Client: The target is a two-component response regulator receiver protein from Leptospira: MNLKDEPNAILCVDDEPIILISLVQELKNKLGREFIFETAQDATEALEVIDDLVSKGTKVVLIVSDWLMPITNGDEFLIQVHKKYPEIPSILVTGHIEEGIFKKVQQEAGTCMIIPKPWNSEELLKVVRKFCYDTK

The starting design is a 75-residue minibinder: SSEPARRVYAPVLAARRLRRAGADPEEVGRAIDEADRMLDVQYRALRRVDPRLADLMRDHYGEQIERARERLRAQ

Co-folded model of the target and the binder:
């Protein structure tokens, strides 16, 4: 615990803005006001958001990223995040589960769960709660 | 054509990047004001065709804009 209580952040990454806004609203409805919900529409913006939050002393407790994105897919993005911020857990959301993606993510992205699209709201929320309420 | 949410996203991102780069507080403030104006414009356009999504977009980016203003005041 630091000297001041700061809201923890959840970052959602998806190149489709409607999906992104809807996901954030679903999480807000279930998790309440204890979190800041940040968004990004590509990997470059997402890394900038993470860097900014960390520089201001805000804990990023979870990244939820879509897999198929222009330029840099979510698996490559999460591997980059893990190299710089190994403590941040992630969820990779994919409409197409491939054995290669699962293996690569498990080997290189640290603590990352993979959830299929379309997701079940209860399943997603269960995983999100697991990571956001770290037992320390 | 571009979606209303994408049109709001651009100035929100621009304001964030200016602040991160250490731009003058007045310049950052003007960028935040532009994001706020764009949100209002796109909200009014979107609510004509999808009012539920318009409200979600306004709430989502409105919160981001408010946080940006708070961070600017703390400097």
């Amino acid at each position: 615990m630091n000297l001041k209580d700061e809201p923890n952040a959840i970052l959602c990454v998806d190149d489709e803005p409607i999906i992104l806004i809807s996901l954030v609203q679903e999480l807000k409805n279930k998790l309440g006001r204890e979190f800041i919900f940040e968004t990004a529409q590509d990997a470059t913006e997402a890394l900038e958001v993470i860097d900014d939050l960390v520089s201001k002393g805000t804990k990023v407790v979870l990244i939820v990223s879509d897999w198929l994105m222009p330029i840099t897919n979510g698996d490559e993005f999460l591997i980059q995040v893990h190299k710089k911020y190994p403590e941040i857990p992630s969820i990779l959301v994919t409409g197409h589960i491939e054995e290669g993606i699962f293996k690569k993510v498990q080997q290189e992205a640290g603590t990352c769960m993979i959830i299929p699209k379309p997701w079940n709201s209860e399943e997603l929320l269960k995983v999100v709660r697991k990571f956001c309420y770290d037992t320390k | 054509s571009s979606e209303p949410a994408r049109r709001v996203y651009a100035p929100v991102l621009a304001a964030r990047r200016l602040r991160r780069a250490g731009a003058d507080p007045e310049e950052v403030g003007r960028a935040i004001d532009e994001a706020d104006r764009m949100l209002d414009v796109q909200y009014r356009a979107l609510r004509r065709v999808d009012p539920r999504l318009a409200d979600l977009m306004r709430d989502h980016y409105g919160e981001q804009i408010e946080r940006a203003r708070e961070r600017l005041r703390a400097q």

Where does it sit?

Consultant: It covers a target surface with a hydrophobic patch around Pro17, Ile18, Ile21 and Val24, a strand carrying Glu38 and Thr39, and an acidic helix bearing Glu45, Glu48 and Asp52. Binder helix 1 follows the acidic helix, while helix 3 crosses the patch and strand. All structures and binding effects here are computed predictions, not measurements.

Client: What happens with L56F/R67L?

Consultant: This mutant is expected to hurt badly. Originally, binder Leu56 rests against target Gln25, while binder Arg67 touches target Ile36, hydrogen-bonds to the Phe37 backbone and pairs with Glu38. Leucine cannot make those polar bonds, but the mutant has no reliable placement, and neither substitution can be blamed alone.

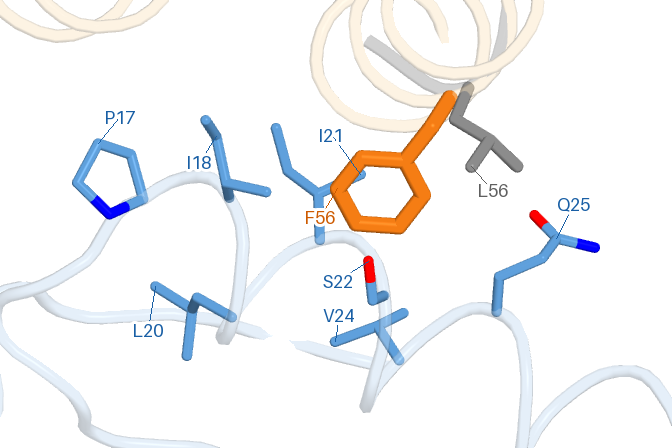
L56F is overlaid on the earlier pose, with the old side chain gray, the new one orange and target residues, including Ile21 and Gln25, blue. The close-ups each come from a single predicted structure, whose polar contacts are dashed; the text follows the consensus of the predictions, so the two can differ.

Client: And H60R/R67E?

Consultant: The pair is expected to reduce affinity. Binder His60 normally lies against target Ile21 and Val24 and hydrogen-bonds to Thr39. The new arrangement is uncertain, though a charge beside that hydrophobic patch and an acid facing target Glu38 could both be unfavorable.

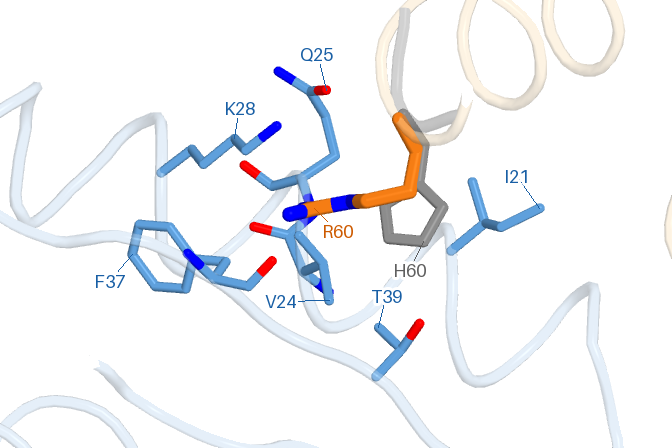
H60R is overlaid on the earlier pose near target Ile21, Val24 and Thr39.

Client: What about R6P?

Consultant: Affinity is expected to stay about the same. Binder Arg6 hydrogen-bonds to the target's Asp15 backbone and leans on Pro17, which the new proline only grazes. The binder shifts, and its Tyr9 leaves target Gln41 and Glu45. New contacts may compensate, including binder Val8's backbone with target Gln41 and binder Arg16 with target Glu38. The substitution is not kept.

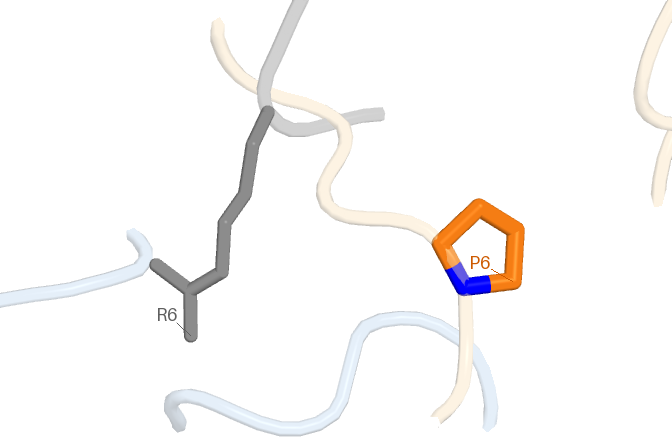
R6P is shown with the old binder superimposed on the new pose.

Client: How does Y61H fare?

Consultant: It is expected to hurt. Binder Tyr61, in helix 3, only brushes target Ile21 and Gln41, and the histidine mutant cannot be placed with confidence. Such light contacts do not explain the loss.

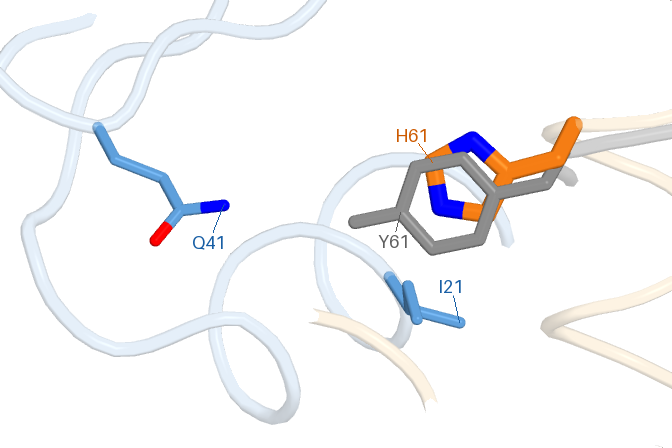
Y61H appears beside target Ile21 and Gln41.

Client: What does R17N/L56M do?

Consultant: This combination is expected to lower affinity. Binder Arg17 forms a salt bridge with target Glu48, and binder Leu56 meets target Gln25. Short, neutral asparagine cannot preserve the bridge, which may matter, but the new contacts are unresolved and methionine's share is unknown.

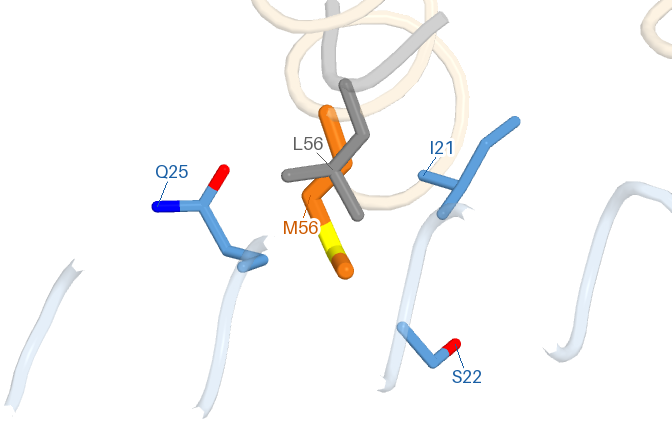
L56M is shown with target Ile21, Ser22 and Gln25.

Client: And R20D/Q42E?

Consultant: Together they are expected to hurt. Binder Arg20 pairs with target Asp51, while binder Gln42, in helix 2, has no lasting target contact. No dependable pose emerges, but adding negative charge plausibly works against approaching such an acidic surface.

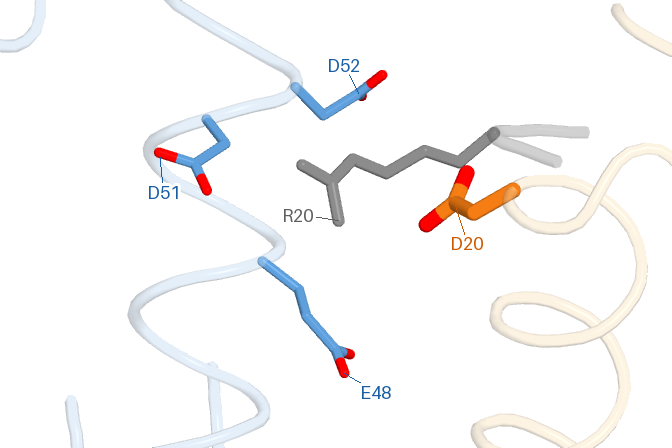
R20D appears near target Glu48, Asp51 and Asp52.

Client: What about R20L?

Consultant: It is expected to enhance affinity greatly, and becomes the working design. The salt bridge to target Asp51 gives way to binder Leu20 nestling against target Asp52. Elsewhere, binder Met57 loses target Ile21, and binder Arg67 loses its backbone hydrogen bond to target Phe37. Compact nonpolar packing may suit this spot better than either charge, although the contacts hardly account for so large a gain.

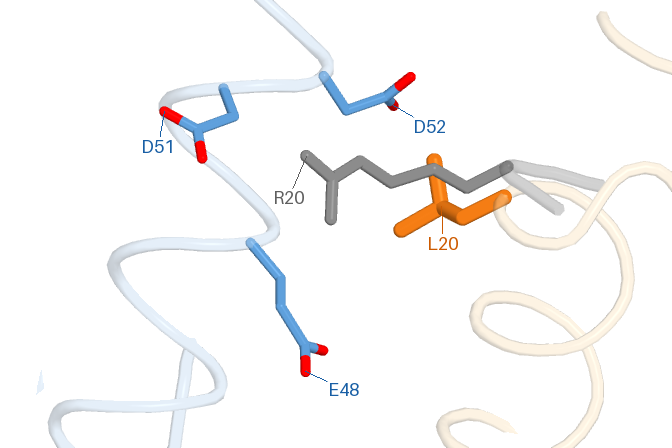
R20L is shown with target Glu48, Asp51 and Asp52.

Client: What does R19Q do on that background?

Consultant: It is expected to reduce affinity sharply. Binder Arg19 bridges to target Asp52, despite the target's positive Lys56 nearby, whereas glutamine holds no stable contact. Binder Arg16 gains bonds to target Glu38 and Thr39, apparently too little to replace the lost charge pair.

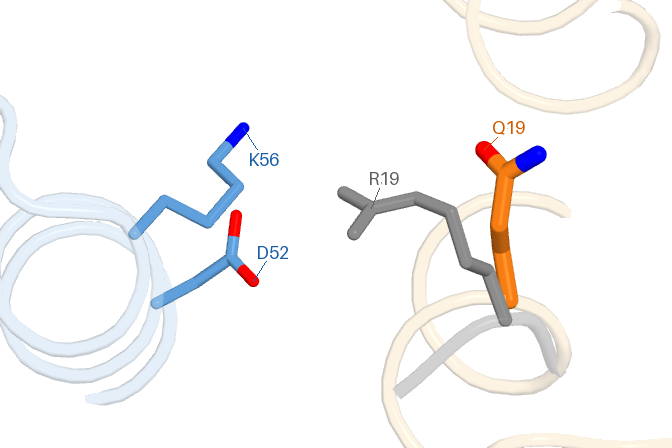
R19Q appears beside target Asp52 and Lys56.

Client: How about A68I/E70R?

Consultant: This pair is expected to help, and joins R20L in the working design. Neither helix 3 position steadily contacts the target in this comparison, before or after. Binder Met57 regains target Ile21, and binder Arg16 moves its packing from target Val49 to Glu45. The benefit may be indirect, through helix positioning or added positive charge, and cannot be assigned to either substitution.

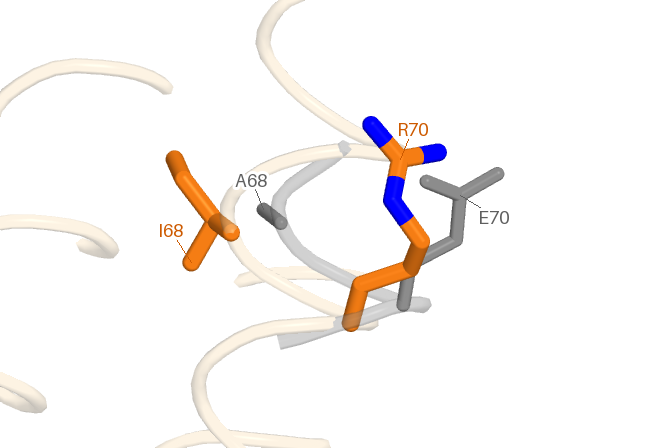
A68I/E70R is shown with no target residue close enough to draw.

Client: And R16D/R19H?

Consultant: That mutant is expected to hurt severely. Binder Arg16 and Arg19 form salt bridges with target Glu45 and Asp52, respectively. Its own placement is unreliable, but aspartate reverses one charge and histidine largely removes the other, probably spoiling the match to the acidic helix.

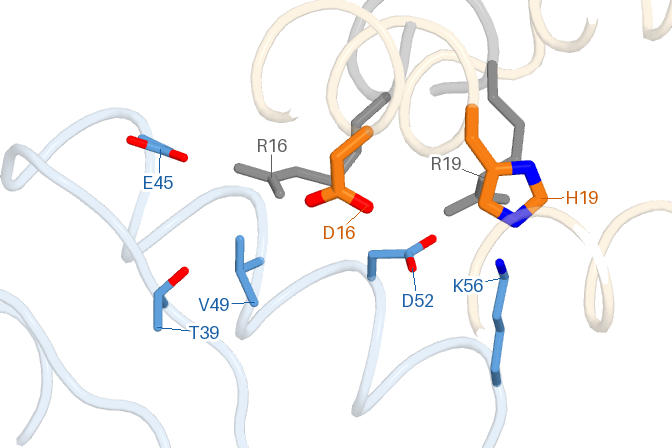
R16D/R19H appears with target Glu45, Val49, Asp52 and Lys56.

Client: What comes of L13Q/R17L?

Consultant: A large reduction in affinity is expected. Binder Leu13 lies against target Glu45, and binder Arg17 pairs with target Glu48. Making the first polar and the second nonpolar could disrupt both contacts, though there is no trustworthy new pose to confirm it.

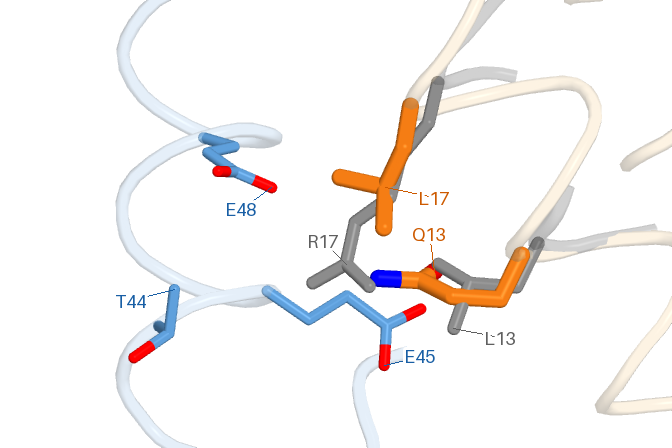
L13Q/R17L is shown near target Thr44, Glu45 and Glu48.

Client: What about H60F/Y61F?

Consultant: These substitutions are expected to enhance affinity, and both enter the working design. Binder Phe60 keeps histidine's contacts with target Ile21, Val24 and Thr39 and also reaches the target's Leu20. Binder Phe61 merely skims target Ile21, where tyrosine also brushes Pro17 and Gln41. Binder Arg67 recovers its bond to the target's Phe37 backbone, while binder Ala5 loses target Pro17. A nonpolar ring filling the hydrophobic patch is a plausible reason, but the two substitutions are not separated.

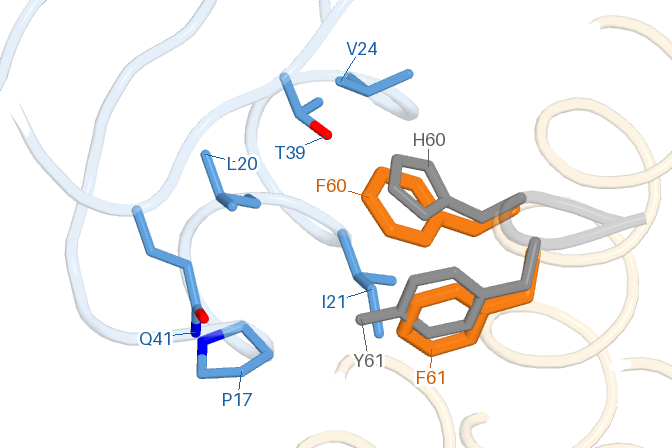
H60F/Y61F appears with target Leu20, Ile21, Val24 and Thr39.

Client: How does Y9R/Q64E compare?

Consultant: It is expected to hurt. Binder Tyr9 lies against target Gln41 and Glu45, hydrogen-bonding to the latter. Arginine keeps Gln41 but trades Glu45 for target Pro17 and the Asp15 backbone. Meanwhile, binder Gln64's hydrogen bond to target Thr39 disappears, and the new glutamate sits near target Glu38. The lost bonds and repulsion may outweigh some packing gained elsewhere.

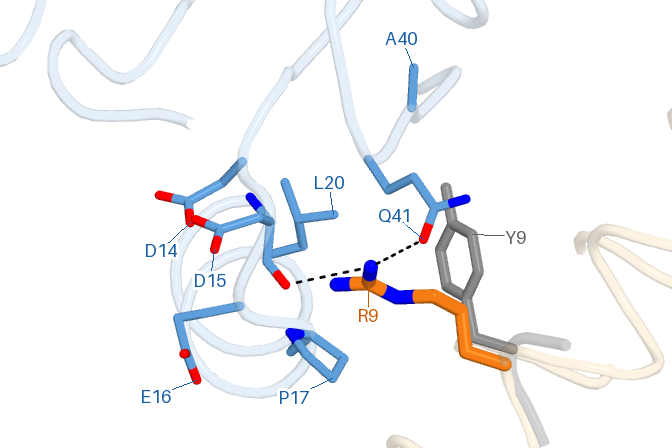
Y9R is shown among target Asp15, Pro17 and Gln41.

Client: And R67E alone?

Consultant: By itself, it is expected to reduce affinity. Binder Arg67 engages both the target's Phe37 backbone and Glu38, while glutamate finds no lasting partner. This suggests that the strand favors a positive hydrogen-bond donor here, consistent with both earlier double mutants that remove this arginine.

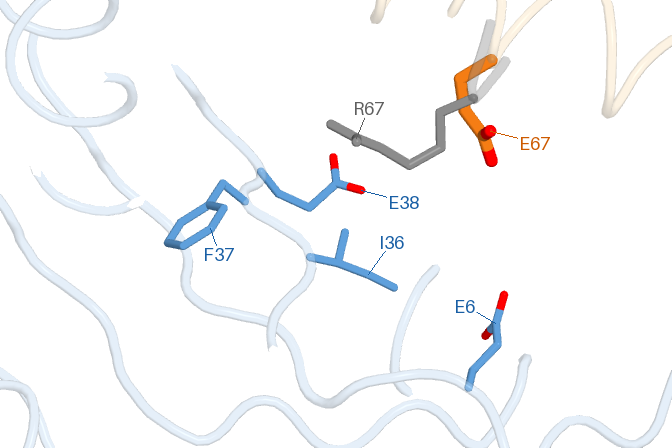
R67E appears near target Glu6, Ile36, Phe37 and Glu38.

Client: What happens with Y9L/R71V?

Consultant: The pair is expected to hurt considerably. Binder Leu9 contacts target Pro17 and Gln41 but lacks tyrosine's hydrogen bond to Glu45. In the working design, binder Arg71 bridges to target Glu6 and Glu38 and rests against Leu3 and Lys56; valine scarcely reaches Lys56. Binder Arg6 and Arg17 also lose their bonds to target Asp15 and Glu48. Despite some new contacts, losing polar anchors on both helices probably explains the drop.

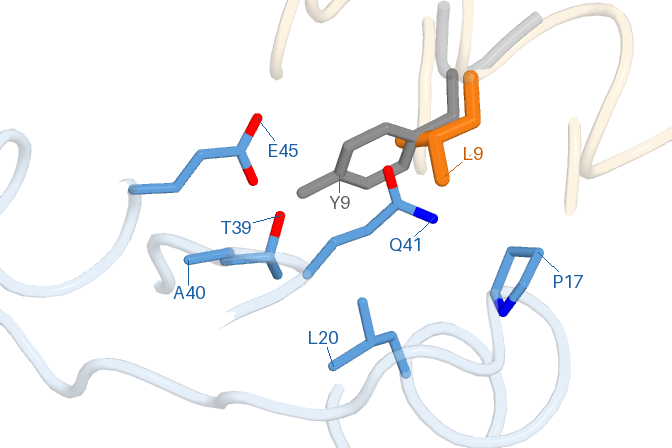
Y9L is shown with target Pro17, Gln41 and Glu45.

Client: And R19Y?

Consultant: Tyrosine here is expected to reduce affinity greatly. It hydrogen-bonds to target Lys56 and removes the like-charge pairing there, but gives up binder Arg19's salt bridge to target Asp52. As with glutamine, that bridge seems to be the more valuable interaction.

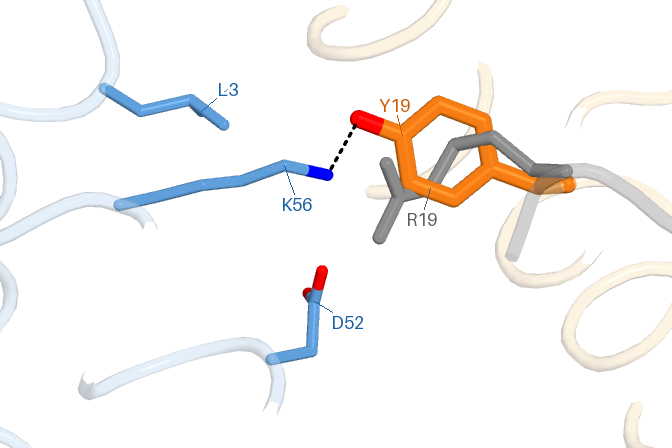
R19Y appears beside target Leu3, Asp52 and Lys56.

Client: Which design comes out best overall?

Consultant: The one carrying R20L/H60F/Y61F/A68I/E70R, which together are expected to enhance affinity greatly over the start. Its sequence is: SSEPARRVYAPVLAARRLRLAGADPEEVGRAIDEADRMLDVQYRALRRVDPRLADLMRDFFGEQIERIRRRLRAQ

Its interface is predicted with confidence, and in this complex binder Arg70 also forms a salt bridge with target Glu6.

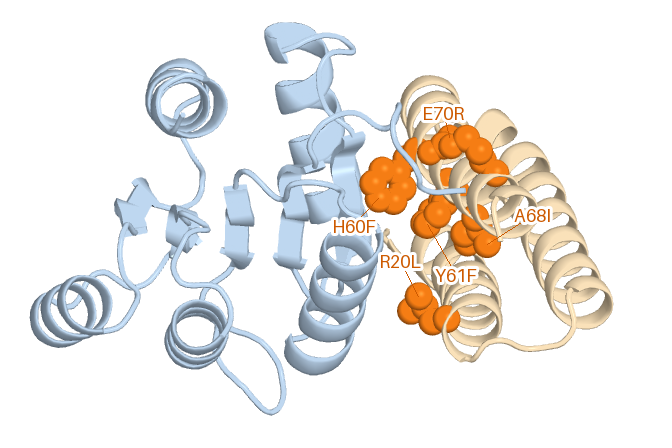
The whole final complex shows the target in pale blue and the binder in pale orange, with side chains that differ from the start as orange spheres.

Client: So what does this target want from a binder?

Consultant: The predictions favor long, positive side chains facing its acids. The clearest cases are binder Arg19 at target Asp52 and binder Arg67 at target Glu38 and the Phe37 backbone. Double mutants also support keeping binder Arg16, Arg17 and Arg71, along with Tyr9 and Gln64 for hydrogen bonds and Leu13 for packing, though their individual contributions are less certain.

They also favor nonpolar side chains at particular spots. Leucine at binder position 20 outperforms arginine even beside the acidic helix. Over the hydrophobic patch, binder Leu53, Met57 and Phe60 supply the packing, with Phe60 favored jointly with Phe61. Binder Ile68 and Arg70 are likewise favored as a pair.

They argue against acidic residues facing the target's acidic helix or strand, against histidine at binder position 61, and against trading the salt bridge at binder position 19 for a neutral hydrogen bond.